Biochemist: The target is a polymerase nucleotidyl transferase domain-containing protein from Armatimonadota.

Target sequence: MTSDSLLQRFVQEVLPVICERLQPERVILFGSRARGEARCGSDLDVIVVAQAFADVPFLQRMPMMLRLARFPRHIDYLCYTPAEFEQAIQTSTLVNAAVREGRVLYPDSEEQAKPLSAATSTQV

Starting minibinder: SREERVRRLRERLKRKLRRRLRRLIAAARDVFSDPATVEKNIAIIDQVHDDAVAGIETKPPPEAKDEEEIFREIVEGLERRLAEAQ

Here is the predicted structure of the unmutated complex.
Amino acid sequence: MTSDSLLQRFVQEVLPVICERLQPERVILFGSRARGEARCGSDLDVIVVAQAFADVPFLQRMPMMLRLARFPRHIDYLCYTPAEFEQAIQTSTLVNAAVREGRVLYPDSEEQAKPLSAATSTQV
Amino acid sequence: SREERVRRLRERLKRKLRRRLRRLIAAARDVFSDPATVEKNIAIIDQVHDDAVAGIETKPPPEAKDEEEIFREIVEGLERRLAEAQ
């Protein structure tokens, strides 16, 4: 558990709204906070991957995200569709760094790891 | 001094703004495949960024607001201008 109280507030107060309104495939924290290098006053750097952006002009995506919920600090959203993100993984230094060093905030990997009826194939 | 505090605040605001806009330019290159569309969007981003930097240099910083609130308002205004340019 990090001691980053601003990140904790984002996860508790903003992330649920993002998930409810956009049904994103993924939300990724990146930048200095993801690396544990945040200072007082550091902003949040967040990638949101959602099909909902397919019908939203690129320069309108961040203003849309900022209107979803109030927050005491600016959040630097970078907004991709799943197709755009998959392509950017292959070519973008920024996205590659975010995937390598970032922290996936959604989906929670423990939530996705719940097997419905998984059983080991091991039998005595 | 107060003048030095204002100068340092302006430099921090500009540095944060330039970093954010570099990320936005990189994301624009990720999202658009058409070179002409990329160049058009980068030109808009650069111009809006230059105007915001000029405003930081010419406007006295609000004394009642801390650095975080000042920066948030700058970026919100900048993002509104970017959305309107599209």

All structures and binding effects here are computed, and none is measured.

What does the first round change?

Structural biologist: It makes Arg23Asn + Glu68Pro + Ala83Leu. The binder's Arg23 forms salt bridges with target Asp45 and Asp76 and touches Phe30 and Leu94. Its Glu68 pairs with target Arg73 but lies near Asp43, and its Ala83 touches target Gln60.

The set is predicted to strengthen binding and becomes the parent sequence. Asn23 hydrogen-bonds to target Asp76 and rests against Leu78 and Leu94, Pro68 keeps contact with Arg73, and Leu83 additionally reaches Pro63. Less repulsion and more nonpolar contact may help, but no single mutation can be credited.

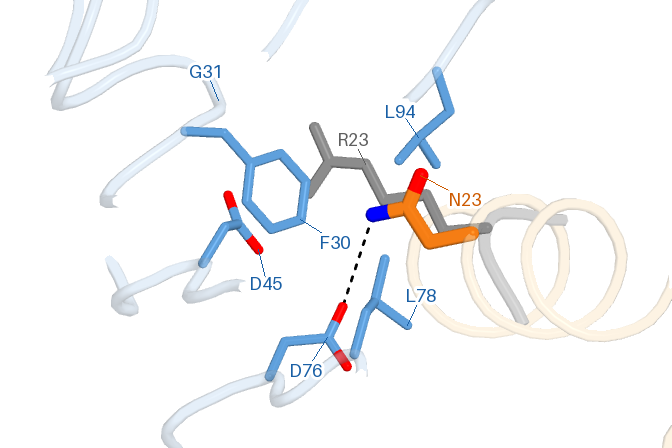
Arg23Asn near target Asp45, Asp76, Leu78 and Leu94, with the old side chain gray, the new one orange and target residues blue. The close-ups each come from a single predicted structure, whose polar contacts are dashed; the description keeps to bonds found in a majority of the models.

Biochemist: What about Lys16Val + Glu79Gln + Gln86Leu?

Structural biologist: In the parent sequence, Lys16 pairs with target Asp43, Glu79 lies against target Pro63 and Leu66, and Gln86 meets target Leu59. The combination is computed to be strongly unfavorable. Val16 touches His74 instead, Gln79 retains only Pro63, and Leu86 stays on Leu59. Losing the salt bridge is one plausible cost.

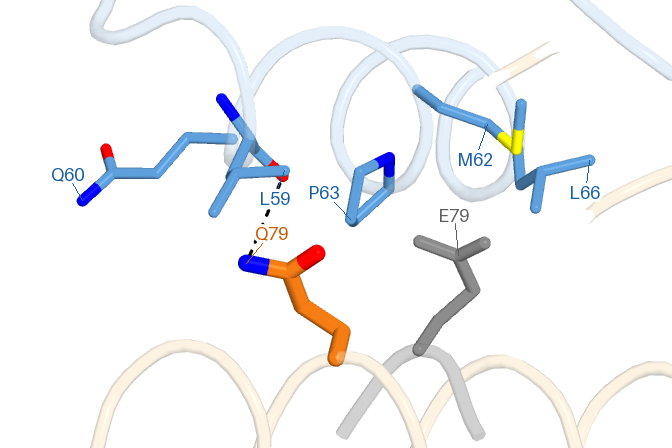
Glu79Gln beside target Met62, Pro63 and Leu66.

Biochemist: And Asp30Asn + Leu83Ala?

Structural biologist: Binder Asp30 hydrogen-bonds to target Tyr80 and Ser92 and touches Ala88, while Leu83 covers target Gln60 and Pro63. This pair is predicted to weaken binding. Asn30 keeps the Tyr80 bond but loses Ser92, and Ala83 hardly reaches Gln60. Either loss could be responsible.

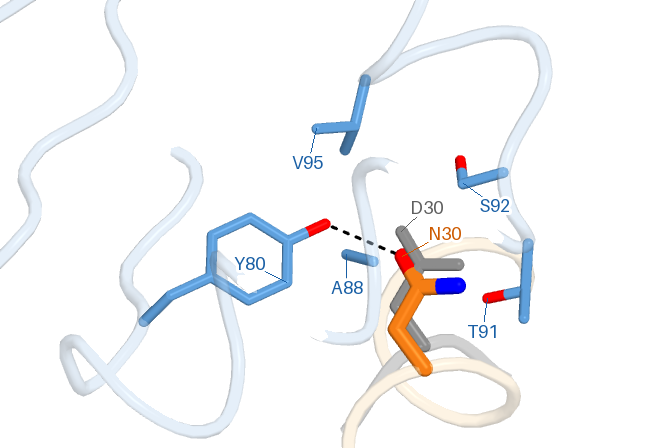
Asp30Asn among target Tyr80, Ala88 and Ser92.

Biochemist: What happens with Glu76Trp alone?

Structural biologist: The binder's Glu76, in its third helix, only grazes target Arg70. Predicted binding is essentially unchanged, so the parent sequence stays. The tryptophan finds no lasting partner, which suggests that its large ring has nothing to bury itself against.

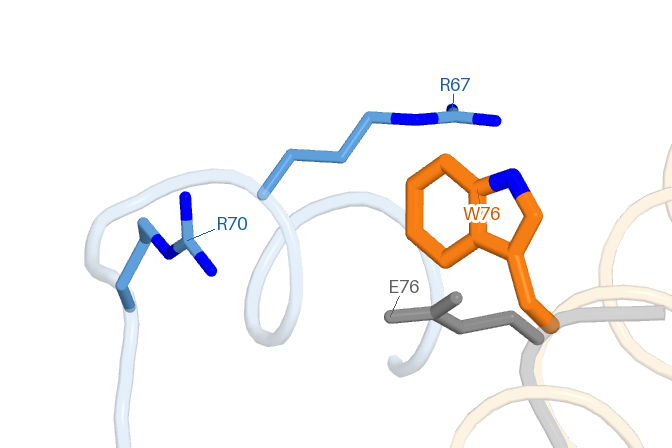
Glu76Trp with target Arg67 and Arg70.

Biochemist: Next is Asp30Glu + Glu79Leu + Gln86Asn. What do those positions touch?

Structural biologist: Binder Asp30 bonds to target Tyr80 and Ser92, Glu79 contacts target Pro63 and Leu66, and Gln86 contacts target Leu59. Together the mutations are computed to be highly unfavorable. The binder can no longer be placed reliably, so there are no trustworthy contacts to explain why.

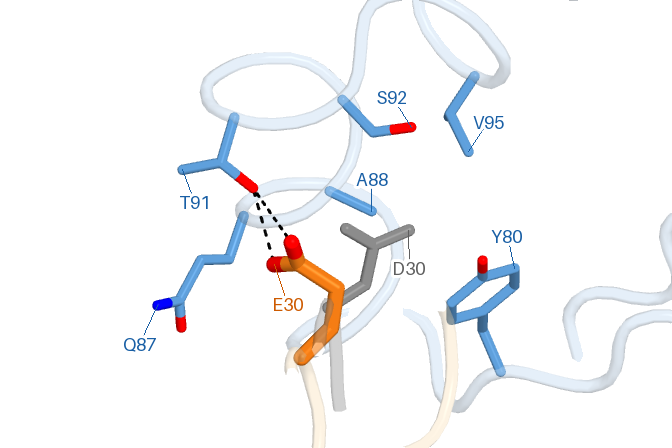
Asp30Glu near target Tyr80, Ala88 and Ser92.

Biochemist: How does Asn23Arg + Ala28Val fare?

Structural biologist: Both sit in the binder's first helix, Asn23 by target Asp76, Leu78 and Leu94, and Ala28 against target Phe58. The prediction is that binding weakens. Arg23 recovers its salt bridges with Asp45 and Asp76 but gives up Leu78, and Val28 remains on Phe58. These contacts offer no clear explanation, though they show that adding salt bridges guarantees nothing.

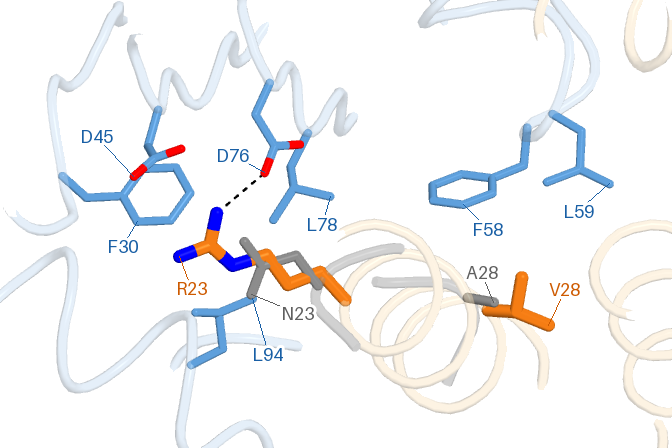
Asn23Arg and Ala28Val with target Asp45, Phe58, Asp76 and Leu78.

Biochemist: What does Glu76Asp do?

Structural biologist: It shortens the binder side chain that brushes target Arg70, keeping its charge. The computed effect is neutral, and the mutation is not kept. Asp76 on the binder makes no persistent contact. With tryptophan also tolerated, this position probably contributes little in this parent sequence.

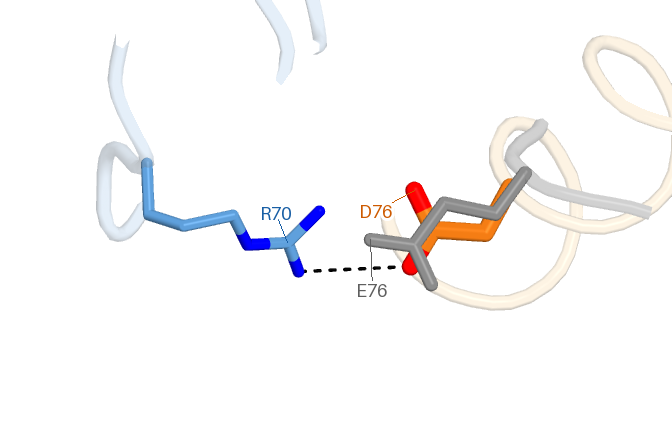
Glu76Asp near target Arg70.

Biochemist: And Ala28Lys?

Structural biologist: Binder Ala28 sits against the ring of target Phe58, as do several neighbors. Lysine is predicted to weaken binding severely. No dependable bound arrangement emerges, so I can only infer that a long, charged side chain fits badly into this close nonpolar packing.

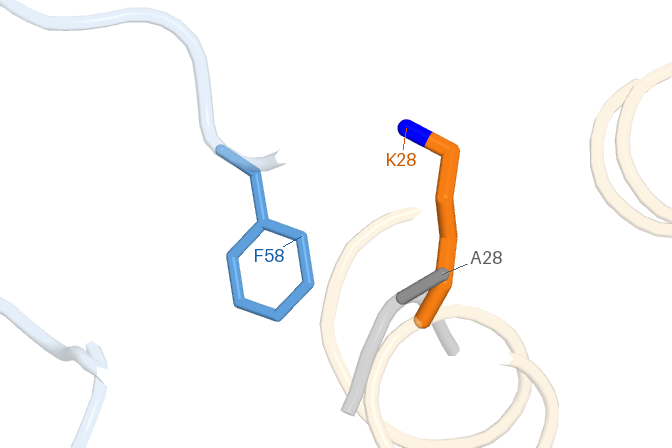
Ala28Lys beside target Phe58.

Biochemist: What about Asn41Trp + Phe71Lys?

Structural biologist: Asn41, in the binder's second helix, touches target Leu59, and Phe71, in the third, rests on target His74. The pair is computed to be unfavorable. Trp41 still meets Leu59, but Lys71 has no stable partner, and binder Leu24 loses target Phe58. Removing the ring from His74 may matter, although the tryptophan could contribute too.

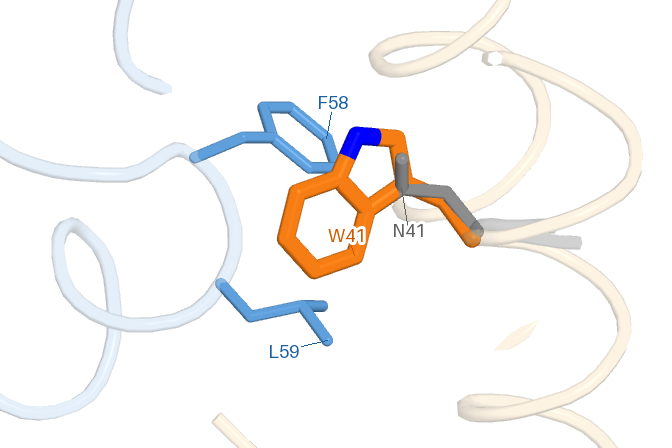
Asn41Trp with target Phe58 and Leu59.

Biochemist: Then comes Glu79Gly. How does it turn out?

Structural biologist: It removes the binder side chain lying on target Pro63 and Leu66. This is computed to be favorable, and Gly79 joins the parent sequence. The glycine only skims target Leu59 and Gln60, but contacts shift elsewhere. Binder Arg20 pairs with target Asp43, Pro68 reaches Pro72 and Arg72 reaches Leu66, while binder Val75 leaves target His74 and Leu83 leaves Gln60 and Pro63.

Removing bulk may let the helix settle differently. That would fit the poor predictions with glutamine and leucine here, though both come with other mutations.

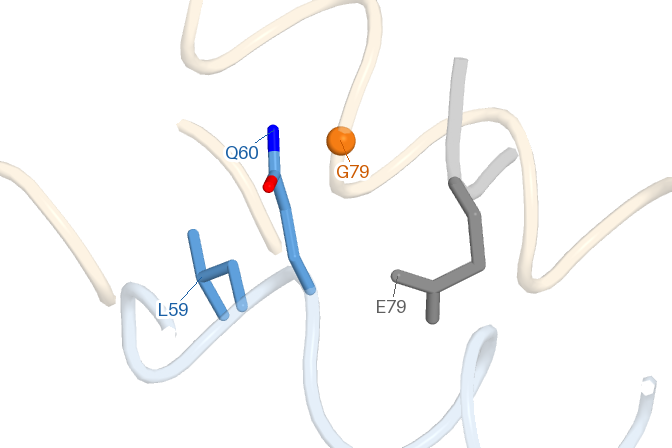
Glu79Gly near target Leu59 and Gln60, with the old binder overlaid on the new pose.

Biochemist: What does Asn23Arg + Ala28Val do in this parent sequence?

Structural biologist: Binder Asn23 again starts beside target Asp76, Leu78 and Leu94, and Ala28 beside Phe58. This time predicted binding hardly changes, and the parent sequence is retained. Arg23 trades both leucines for Phe30 and salt bridges with Asp45 and Asp76, while Val28 stays on Phe58. The earlier penalty apparently depends on the rest of the binder.

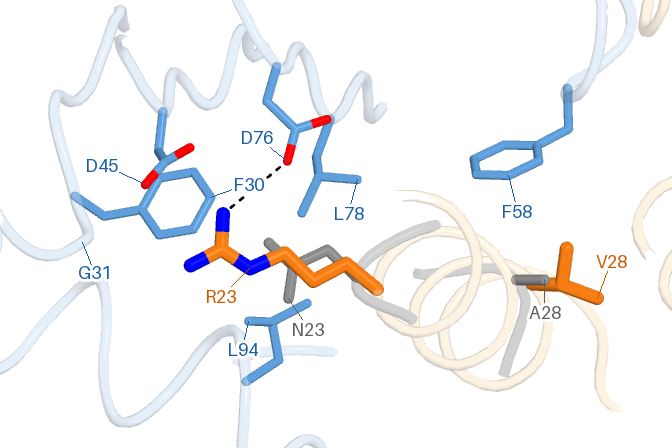
Asn23Arg and Ala28Val with target Phe30, Asp45, Phe58 and Asp76.

Biochemist: And Arg18Lys + Asp30Gln + Glu76Arg?

Structural biologist: Binder Arg18 has no regular target partner, Asp30 bonds to target Tyr80 and Ser92, and Glu76 now pairs with target Arg67. A large weakening of binding is predicted. Lys18 and Arg76 make no lasting contacts, while Gln30 leaves Tyr80 and bonds to target Thr91. The lost Tyr80 bond and the charge reversal near Arg67 are both candidate causes.

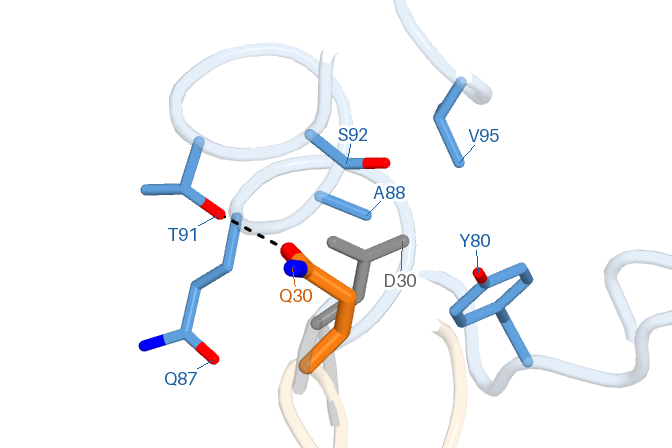
Asp30Gln among target Tyr80, Thr91 and Ser92.

Biochemist: How about Lys16Arg + Arg19Tyr + Glu69His?

Structural biologist: Binder Lys16 now only brushes target Gly41 and Asp43, Arg19 forms a salt bridge with target Asp45, and Glu69 grazes target Arg70. The trio is computed to be very unfavorable. Arg16 gains a salt bridge with Asp43, but Tyr19 scarcely reaches Asp45 or Asp76, and His69 has no steady partner. Removing a positive charge from this acidic patch may outweigh the gain.

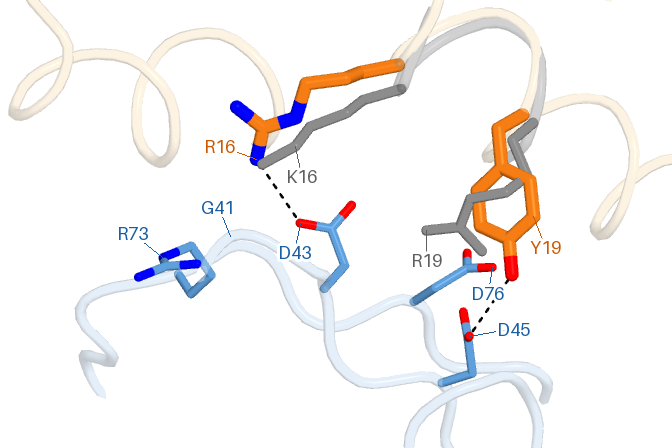
Lys16Arg and Arg19Tyr facing target Asp43, Asp45 and Asp76.

Biochemist: What happens with Arg19Lys + Asp30Trp?

Structural biologist: These replace the binder's partner for target Asp45 and its hydrogen-bond partner for target Tyr80 and Ser92. Binding is predicted to weaken sharply. Lys19 preserves the salt bridge, whereas Trp30 spreads over target Gln87, Ala88, Thr91 and Ser92 without either hydrogen bond. I suspect the tryptophan, since a short carboxylate suits those hydroxyl groups, but Asp30 is never changed alone.

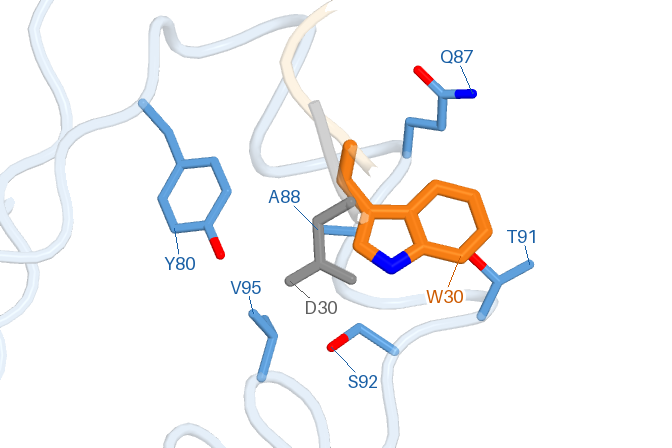
Asp30Trp near target Tyr80, Gln87, Ala88, Thr91 and Ser92.

Biochemist: And Phe71Arg by itself?

Structural biologist: The binder's Phe71 lies against target His74. Arginine there is computed to be strongly unfavorable. It loses His74 and sits near target Arg73, and binder Pro68, Arg72 and Val75 lose contacts with target Pro72, Leu66 and Met62, respectively. Lost ring packing and charge repulsion are likely reasons, consistent with the round containing Lys71.

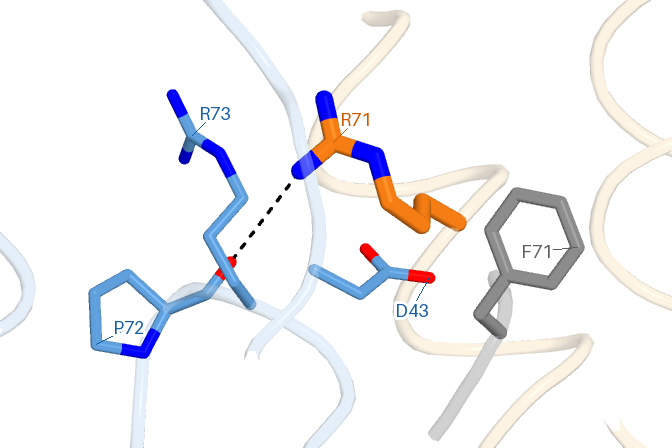
Phe71Arg near target Asp43, Pro72 and Arg73, with the old binder overlaid on the new pose.

Biochemist: What about Arg20Met + Gly77Ser?

Structural biologist: Binder Arg20 pairs with target Asp43 and lies against His74 and Asp76, while Gly77 has no consistent target contact. The pair is predicted to strengthen binding and is carried forward. Met20 gives up the salt bridge, keeps His74 and Asp76, and adds target Met62. Ser77 stays off the interface. Methionine may suit this partly nonpolar site, and serine may steady the helix, but their effects cannot be separated.

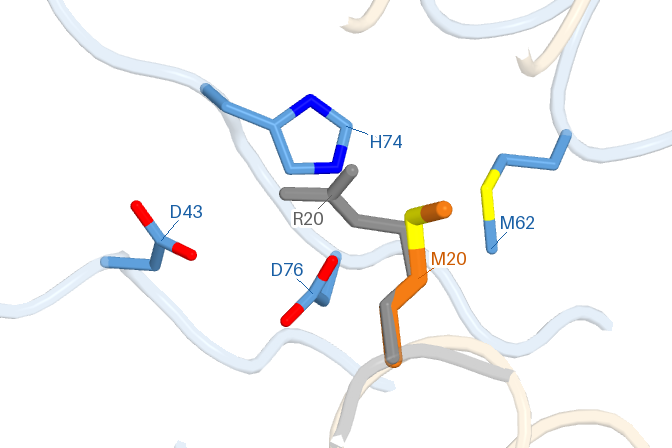
Arg20Met with target Asp43, Met62, His74 and Asp76.

Biochemist: Which design is best overall?

Structural biologist: This last one, with Arg20Met + Arg23Asn + Glu68Pro + Gly77Ser + Glu79Gly + Ala83Leu. It is predicted to bind much more strongly than the starting design, with a confidently modelled interface.

Final sequence: SREERVRRLRERLKRKLRRMLRNLIAAARDVFSDPATVEKNIAIIDQVHDDAVAGIETKPPPEAKDEPEIFREIVESLGRRLLEAQ

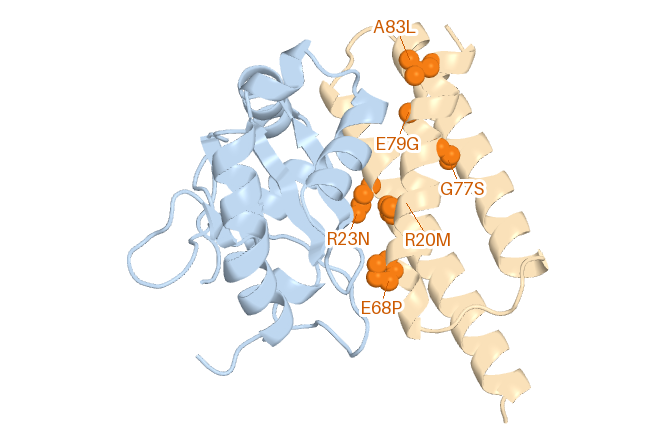
The final complex, with the target pale blue, the binder pale orange and side chains that differ from the start as orange spheres.

Biochemist: So what does this target want from a binder?

Structural biologist: The predictions favor a largely nonpolar center. Binder Leu24, Ala27, Ala28, Val31 and Phe32 surround target Phe58, while binder Asn41, Ile44, Ile45 and Leu78 meet target Leu59. Binder Met20 and Val75 contact target Met62, and Phe71 supplies a ring for target His74.

Around that center, they favor positive charge at binder positions 16 and 19 for target Asp43, Asp45 and Asp76, and aspartate at 30 for target Tyr80 and Ser92, although this evidence comes from combined mutations. Glycine is preferred at binder position 79, while the retained Asn23 and Pro68 lie against target Leu78 and Arg73, respectively.

The clearest things to avoid are lysine at binder position 28 and arginine at 71. Replacing Asp30 also looks risky, and extra salt bridges from position 23 bring no predicted gain when paired with Val28.